The target is acyl carrier protein from Gammaproteobacteria, a small protein of the kind that carries growing acyl chains between enzymes. The site spans its N-terminal stretch, an acidic helix end with the loop that follows, and its C-terminal helix and tail.

The target sequence is: MSQLRVSEDSITQFVLEKLAIRTAIPLKDLTEDTLFSDIGVDSLKAVLICGYLEDEYELEIDPSLMFKHQSAKQVAKALIELMQGDGK

The binder is an antibody Fv, which starts as: VH: EVKLVESGGGLVKPGGSLKLSCAASGFTLNKFRMSWVRQTPEKRLEWVVSIRAKGSTDYLDSVKGRFTVSRDNARNILYLQMTSLRSEDTAMYFCARLLRYPLEGTYVGNVWGAGTSVTVSS VL: DVLMTQTPLSLPVSLGDQASISCRSSQTLLNRNEKNRLDWFLQKPGQSPKLLIYKGSNRYSGVPDRFSGSGSGTDFTLKISRVEAEDLGVYYCFQSLSPPQTFGGGTKLEIK

In silico complex, binder last:
Amino acid sequence: MSQLRVSEDSITQFVLEKLAIRTAIPLKDLTEDTLFSDIGVDSLKAVLICGYLEDEYELEIDPSLMFKHQSAKQVAKALIELMQGDGK
Amino acid sequence: EVKLVESGGGLVKPGGSLKLSCAASGFTLNKFRMSWVRQTPEKRLEWVVSIRAKGSTDYLDSVKGRFTVSRDNARNILYLQMTSLRSEDTAMYFCARLLRYPLEGTYVGNVWGAGTSVTVSS
Amino acid sequence: DVLMTQTPLSLPVSLGDQASISCRSSQTLLNRNEKNRLDWFLQKPGQSPKLLIYKGSNRYSGVPDRFSGSGSGTDFTLKISRVEAEDLGVYYCFQSLSPPQTFGGGTKLEIK
């Protein structure tokens, strides 16, 4: 298996897949800019998705990540910054 | 370039103390979980301690209360303060960042230093 | 603590042979994303460990494709399809699912 790169796009796709599962909305109906508030992502779903992200990327993610950011794209950008060591 | 350089190892008697340093370059130390891993003379590898980006720590049970991990964020240095040293603490001590994924555009991943040797002997 | 058992402890080979190393854990290493928190490291003489395989089967950056990892849950295998001189050293499996993180006892790959 060749080396798998982690990118903003790959994290975005991962978040969309978990959103589809947790909201029961088909993946084809979700976009990187879909607002969490528009699809019924409550605090419980947000915590669950954060847990999936920690497990997948082996990062220490502040639980507030899903509350500070409104879309899969914004979450992915925040994770890339954590991975690069910028943090802000 | 991402690099970790350990120092401060040496020969010490049982009950003694030693402070190890790990200078990090090419990344901001306090943005990542950092670990100390040791290798015994029998070549067994043993995780010793981690410090998370937010500062929380986990220790191997056998070193709790004797070892303290800390960092100087301004100098980008990780420390391991060891006290009440025992012969079973004799090992090569590695500083490590144990990330697995390479990032697109930058190489961020698994990094180990070359180690610093600690010998606890009468 | 999760016990990690490697077999064999020593694996003598001729260059060009296939090599196979086993690692067993005392409990499942699958996380909630159904990913195995099992890595393989190689330590060559005089060097620090280097990551070869992560999450059971994924080759790390720069690792030749003659290395492959397989298995899931509690039973894992590292295979080297054609052993080269630079593959010699000690192989360790490592679990990062449950604290404390633990290594296997090592398998020394050496020339017959």

Residues are numbered sequentially along each chain, without an antibody numbering scheme. Nothing here is measured: every structure and every effect on binding is a model's prediction. Each design is compared with the parent, the best design so far.

What do light-chain N31G and R32S do to predicted affinity? They lower it. In the parent, light-chain Arg32 lies against target Gly51 and Tyr52 and forms a salt bridge with Asp55, which light-chain Asn31 only grazes. The variant has no reliable pose. Serine lacks arginine's reach and charge, a plausible cause, though glycine may also loosen the loop.

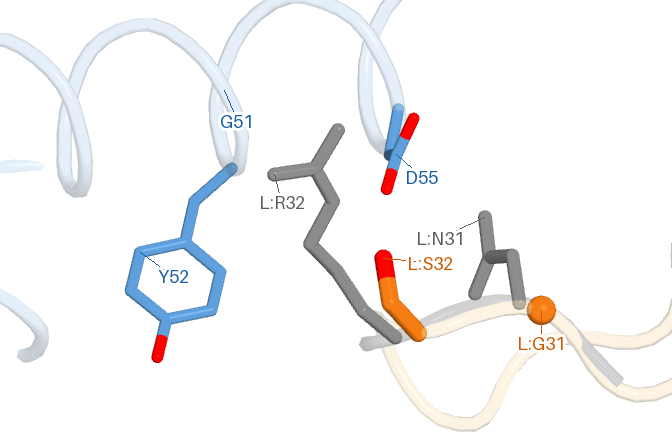
Light-chain R32S and N31G are laid onto the parent's pose near target Gly51, Tyr52 and Asp55, with old side chains gray, new ones orange and target residues blue. Here and below, any dashes link polar atoms that lie close in one sampled model; some don't hold up in repeat predictions, and the text doesn't count them.

Is the design with light-chain K35R and Y54F predicted to bind worse? No, better, and it becomes the parent. Light-chain Arg35 keeps lysine's salt bridge to target Glu56 and adds packing, perhaps through its broad guanidinium group. In the framework, light-chain Tyr54 brushes target Leu4, whereas Phe54 makes no lasting contact. Neither edit can be credited alone.

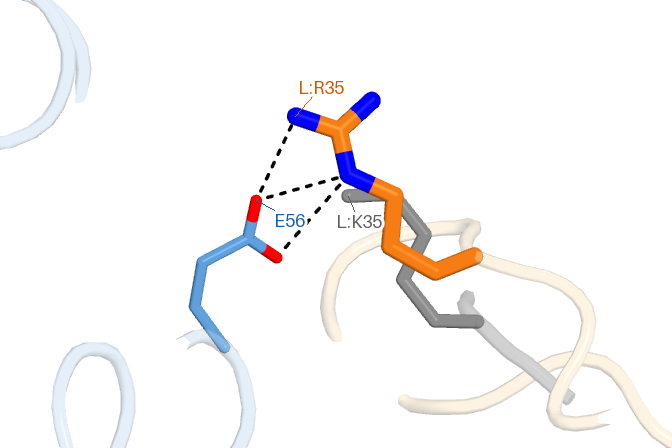
Light-chain K35R is shown with target Glu56.

Do heavy-chain F27Q and light-chain N33H weaken or strengthen the modelled association? They weaken it greatly, and no dependable pose emerges. Light-chain Asn33 in the parent rests on target Phe14 and hydrogen bonds to Lys18 and the Tyr52 backbone, an arrangement a histidine ring may not fit. Heavy-chain Phe27 has no steady target contact, but could support its own loop.

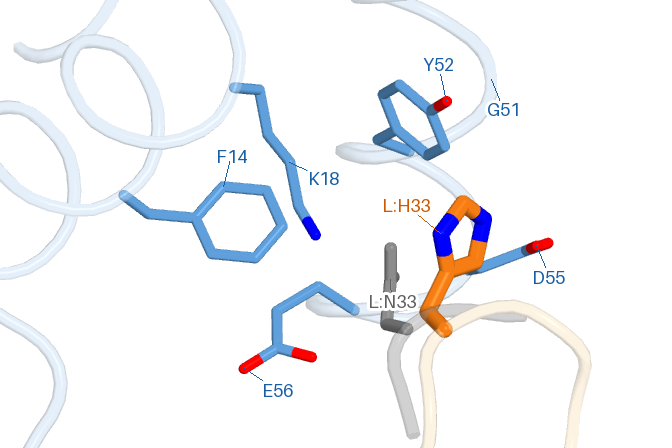
Light-chain N33H is laid onto the parent's pose beside target Phe14, Lys18 and Tyr52.

Can you tell whether heavy-chain E104D and light-chain N33P damage the interface? Yes, predicted binding suffers badly, again without a trustworthy pose. Proline cannot supply the side-chain hydrogen bonds of light-chain Asn33, and it constrains the backbone. Heavy-chain Glu104 packs against target Ser7, which the shorter aspartate might not reach.

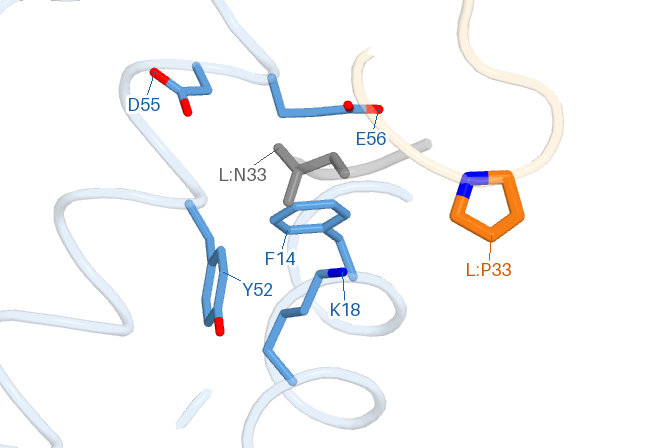
Light-chain N33P is laid onto the parent's pose near target Phe14, Lys18 and Tyr52.

Do heavy-chain Y101R and light-chain N31H represent an improvement? No, a large predicted regression. Heavy-chain Tyr101 lies against target Tyr57, while light-chain Asn31 only skims Asp55. Trading an aromatic ring for a charge may spoil that packing, but the variant's pose is too uncertain to say.

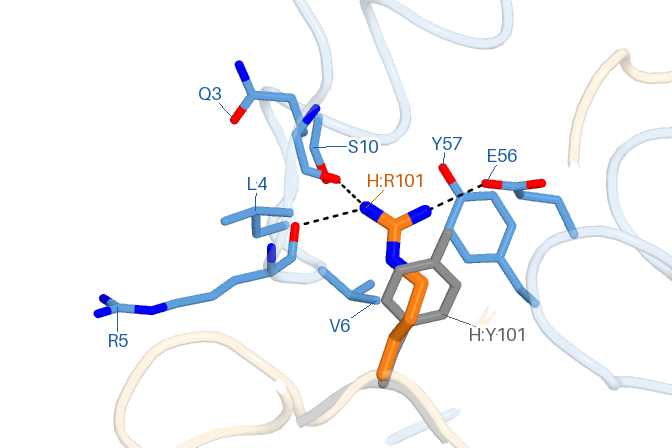
Heavy-chain Y101R is shown near target Val6, Glu56 and Tyr57.

How do heavy-chain Y101V and light-chain R32P affect predicted affinity? They reduce it. Heavy-chain Val101 still meets target Tyr57 and adds Val6. Light-chain Pro32, however, gives up arginine's hold on target Gly51, Tyr52 and Asp55, and neighbouring Asn33 loses target Phe14 and its bond to the Tyr52 backbone. Light-chain Asn31 and Arg37 pick up target Asp55, apparently without making up the difference.

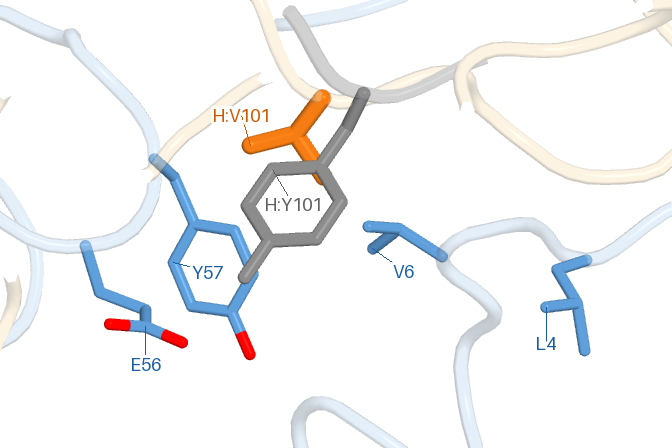
Heavy-chain Y101V is shown with target Leu4, Val6, Glu56 and Tyr57.

Should we expect heavy-chain K54R and light-chain R59G to make binding worse? No, it is predicted to be about equal, and the parent stays. Heavy-chain Arg54 packs against target Glu60, where lysine only skirts residues 60 to 62. Light-chain Gly59 makes a backbone hydrogen bond with target Ser2, where arginine has no steady partner. New contacts need not bring a net gain.

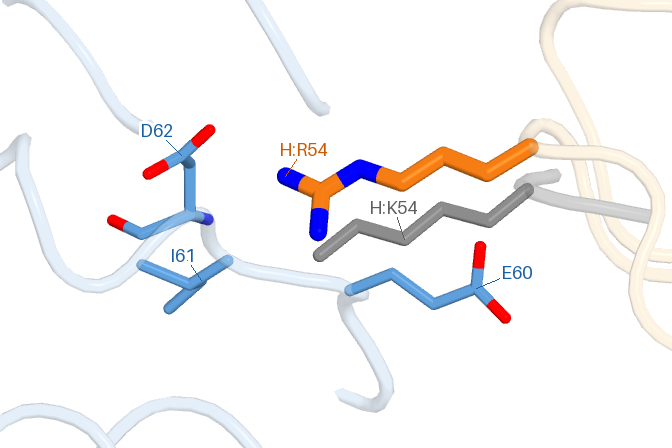
Heavy-chain K54R is shown with target Glu60, Ile61 and Asp62.

Do heavy-chain K31R and R100S loosen or tighten the modelled association? They tighten it, and both are carried forward. Heavy-chain Arg31 rests on target Gly85, as lysine does. Heavy-chain Ser100 trades arginine's salt bridge with target Glu58 for backbone and side-chain hydrogen bonds. Heavy-chain Leu99 and light-chain Lys55 now engage that glutamate too, although heavy-chain Arg52 loses its salt bridge to target Glu60. The smaller serine may let its neighbours close in.

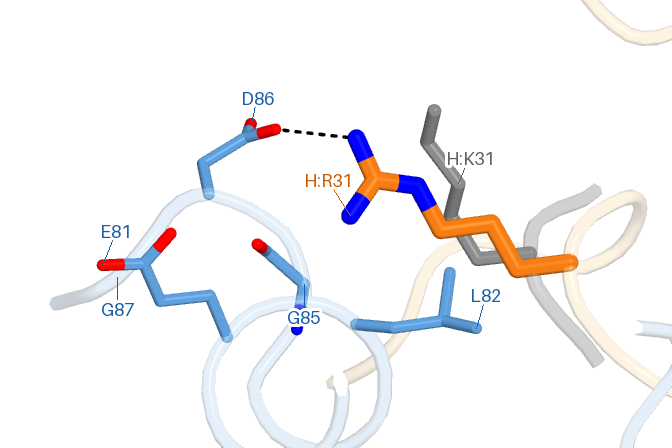
Heavy-chain K31R is shown near target Glu81, Leu82 and Gly85.

Would heavy-chain Y101F and light-chain F54Y harm the interface? Yes, predicted binding suffers. Heavy-chain Phe101 keeps target Val6 and Tyr57 and exchanges Glu56 for Glu58 and Met83. Light-chain Phe54, which packs on target Leu4 in this parent, becomes a tyrosine that hardly reaches it. Light-chain Lys55 also loses its salt bridge to target Glu58. A hydroxyl moves from one ring to another, and we cannot say which change is costly.

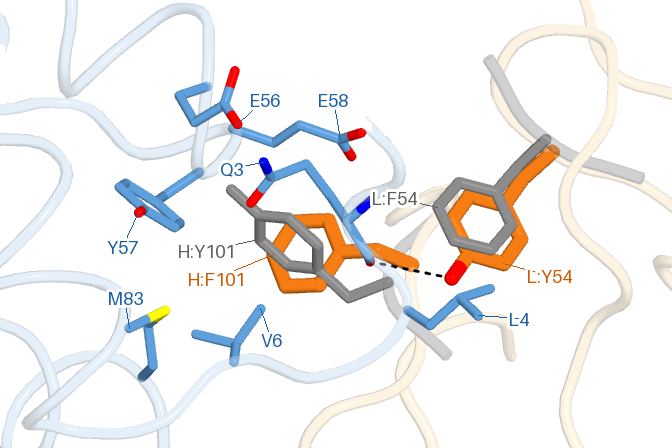
Heavy-chain Y101F and light-chain F54Y are shown with target Leu4, Val6, Tyr57, Glu58 and Met83.

Are heavy-chain Y107R and light-chain F54L a step forward? No, the prediction is a step back. Heavy-chain Tyr107 lies against target Met83 and Gln84, while arginine finds no stable contact. Light-chain Leu54 only grazes target Leu4. Both edits remove a ring, and the lost packing probably matters.

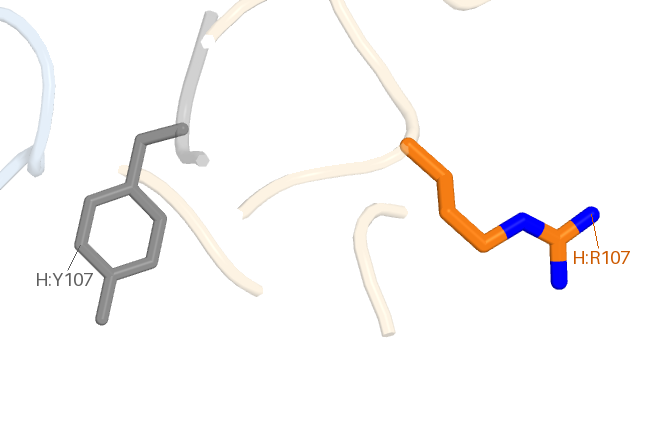
Heavy-chain Y107R is shown with the parent laid onto the new pose, and no target residue close enough to draw.

What happens to predicted affinity with heavy-chain S100R and Y107N? It falls. The restored heavy-chain Arg100 keeps the backbone bond to target Glu58 and forms a salt bridge with it, but light-chain Lys55 loses its own. Heavy-chain Asn107 lets go of target Met83 and Gln84. One ion pair replaces another while packing is lost, which may explain the decline.

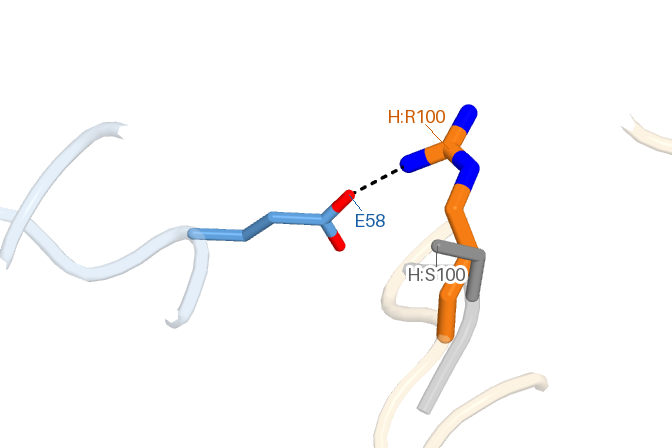
Heavy-chain S100R is shown with target Glu58.

Is a design carrying heavy-chain Y107Q and light-chain N33W expected to bind worse? Yes, far worse. Heavy-chain Gln107 loses tyrosine's contacts with target Met83 and Gln84. Light-chain Trp33 gives up asparagine's hydrogen bonds and its contact with target Phe14, lying instead on Gly51, Tyr52 and Asp55. Light-chain Arg32 loses the first two of these, so the bulky indole appears to displace it. New salt bridges elsewhere do not seem to compensate.

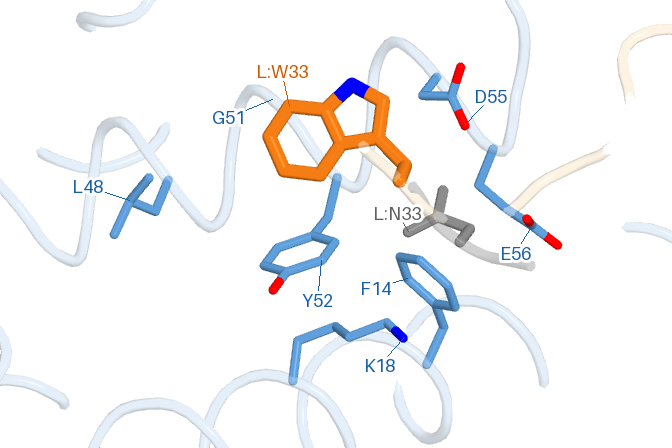
Light-chain N33W is shown near target Phe14, Lys18, Gly51, Tyr52 and Asp55.

Do heavy-chain Y101K and Y107H weaken or strengthen the predicted association? They weaken it. Heavy-chain Lys101 keeps target Val6 and gains a salt bridge with Glu56, but leaves Tyr57. Heavy-chain His107 fails to hold target Met83 and Gln84, and light-chain Lys55 parts from target Glu58. Even on this acidic surface, added charge seems a poor substitute for packing.

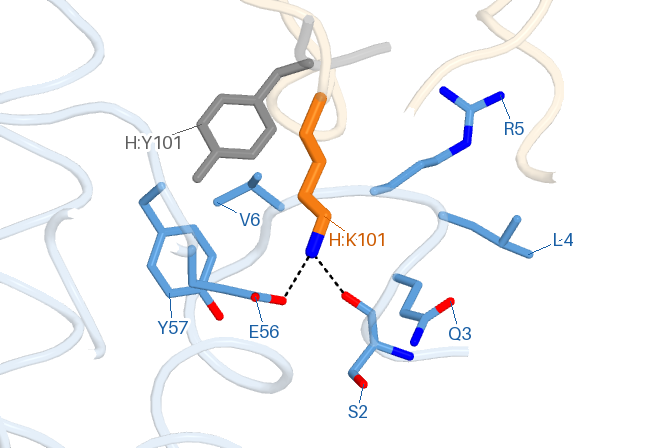
Heavy-chain Y101K is shown near target Val6, Glu56 and Tyr57.

Do you think light-chain F54L and S57M damage the interface? Yes, modelled binding suffers. Light-chain Leu54 packs against target Leu4, as phenylalanine does. Light-chain Met57 reaches target Met1, whereas serine just brushes Gln3. These contacts do not explain the loss.

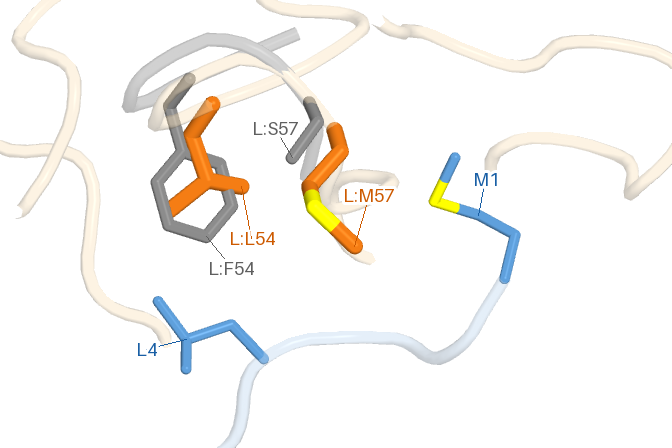
Light-chain F54L and S57M are shown with target Met1 and Leu4.

Do heavy-chain Y101F and P102E improve binding? Yes, the predicted improvement is large, and this becomes the parent. Heavy-chain Phe101 again sits among target Val6, Tyr57, Glu58 and Met83. Heavy-chain Glu102 scarcely meets target Val6, much as proline scarcely meets Leu4. Yet heavy-chain Leu103 gains target Ile80 and Gln84, and heavy-chain Arg33 forms a salt bridge with target Glu58, while some other contacts to Glu58 and Leu4 fade. Removing proline may let the loop settle more closely. Since Y101F also appears in a losing design, its effect cannot be separated from its partner's.

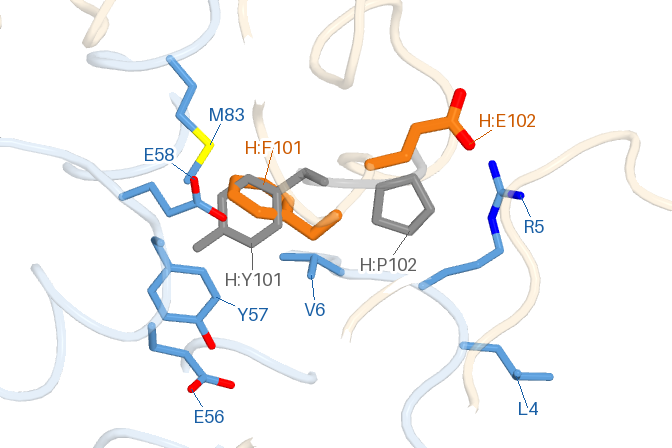
Heavy-chain Y101F and P102E are shown near target Val6, Tyr57, Glu58 and Met83.

What do light-chain R35K and F54Y do to computed affinity? They lower it. Light-chain Lys35 keeps arginine's packing and salt bridge with target Glu56, and either ring at light-chain position 54 only grazes target Leu4. Light-chain Asn58 loses target Leu4, while heavy-chain Glu102 gains target Arg5. The contacts explain little, but the result agrees with the earlier gain from the opposite pair of edits.

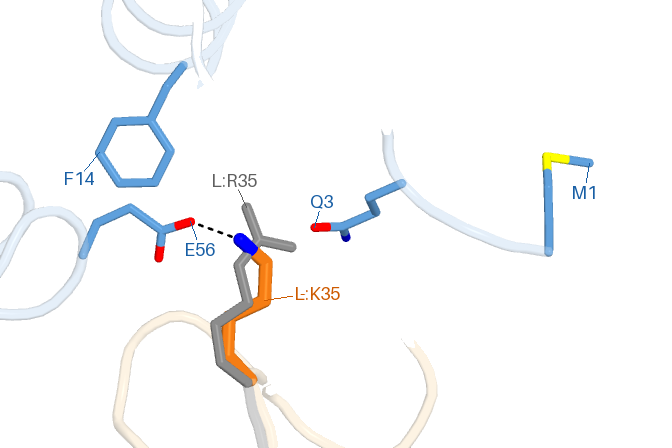
Light-chain R35K is shown near target Phe14 and Glu56.

The best design overall carries heavy-chain K31R, R100S, Y101F and P102E with light-chain K35R and Y54F. It has a confidently modelled interface and is predicted to bind far better than the starting design.

Its sequence is: VH: EVKLVESGGGLVKPGGSLKLSCAASGFTLNRFRMSWVRQTPEKRLEWVVSIRAKGSTDYLDSVKGRFTVSRDNARNILYLQMTSLRSEDTAMYFCARLLSFELEGTYVGNVWGAGTSVTVSS VL: DVLMTQTPLSLPVSLGDQASISCRSSQTLLNRNERNRLDWFLQKPGQSPKLLIFKGSNRYSGVPDRFSGSGSGTDFTLKISRVEAEDLGVYYCFQSLSPPQTFGGGTKLEIK

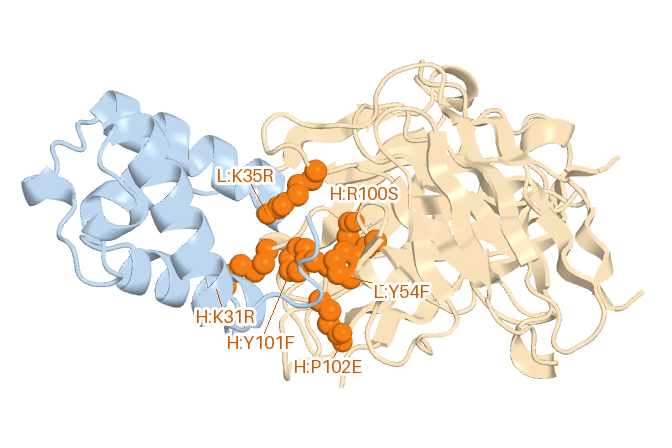
The final complex shows the target in pale blue, the binder in pale orange and side chains changed from the start as orange spheres.

So what does this target want? Because the edits come in pairs, each single-position preference is an inference. At the acidic helix end, the predictions favor light-chain arginines at 32, 35 and 37, pairing with target Asp55, Glu56 and Glu58 respectively. Among them belongs the small amide of light-chain Asn33, hydrogen bonding to target Lys18, Glu56 and the Tyr52 backbone. Every design replacing it fares far worse.

In the heavy chain, the predictions favor Arg33 and a compact Ser100 at target Glu58, with Arg31 bonding to the backbone of target Glu81 and Leu82. The patch around target Val6, Tyr57, Ile80 and Met83 suits nonpolar side chains, supplied by heavy-chain Phe101 and Leu103, with glutamate in place of proline between them.

The predictions argue against shortening light-chain Arg32 or putting a positive charge at heavy-chain position 101. They also favor keeping heavy-chain Tyr107 and light-chain Phe54, although neither is a firm contact in the final model. Acidic as this site is, an extra salt bridge does not appear worth the loss of aromatic packing.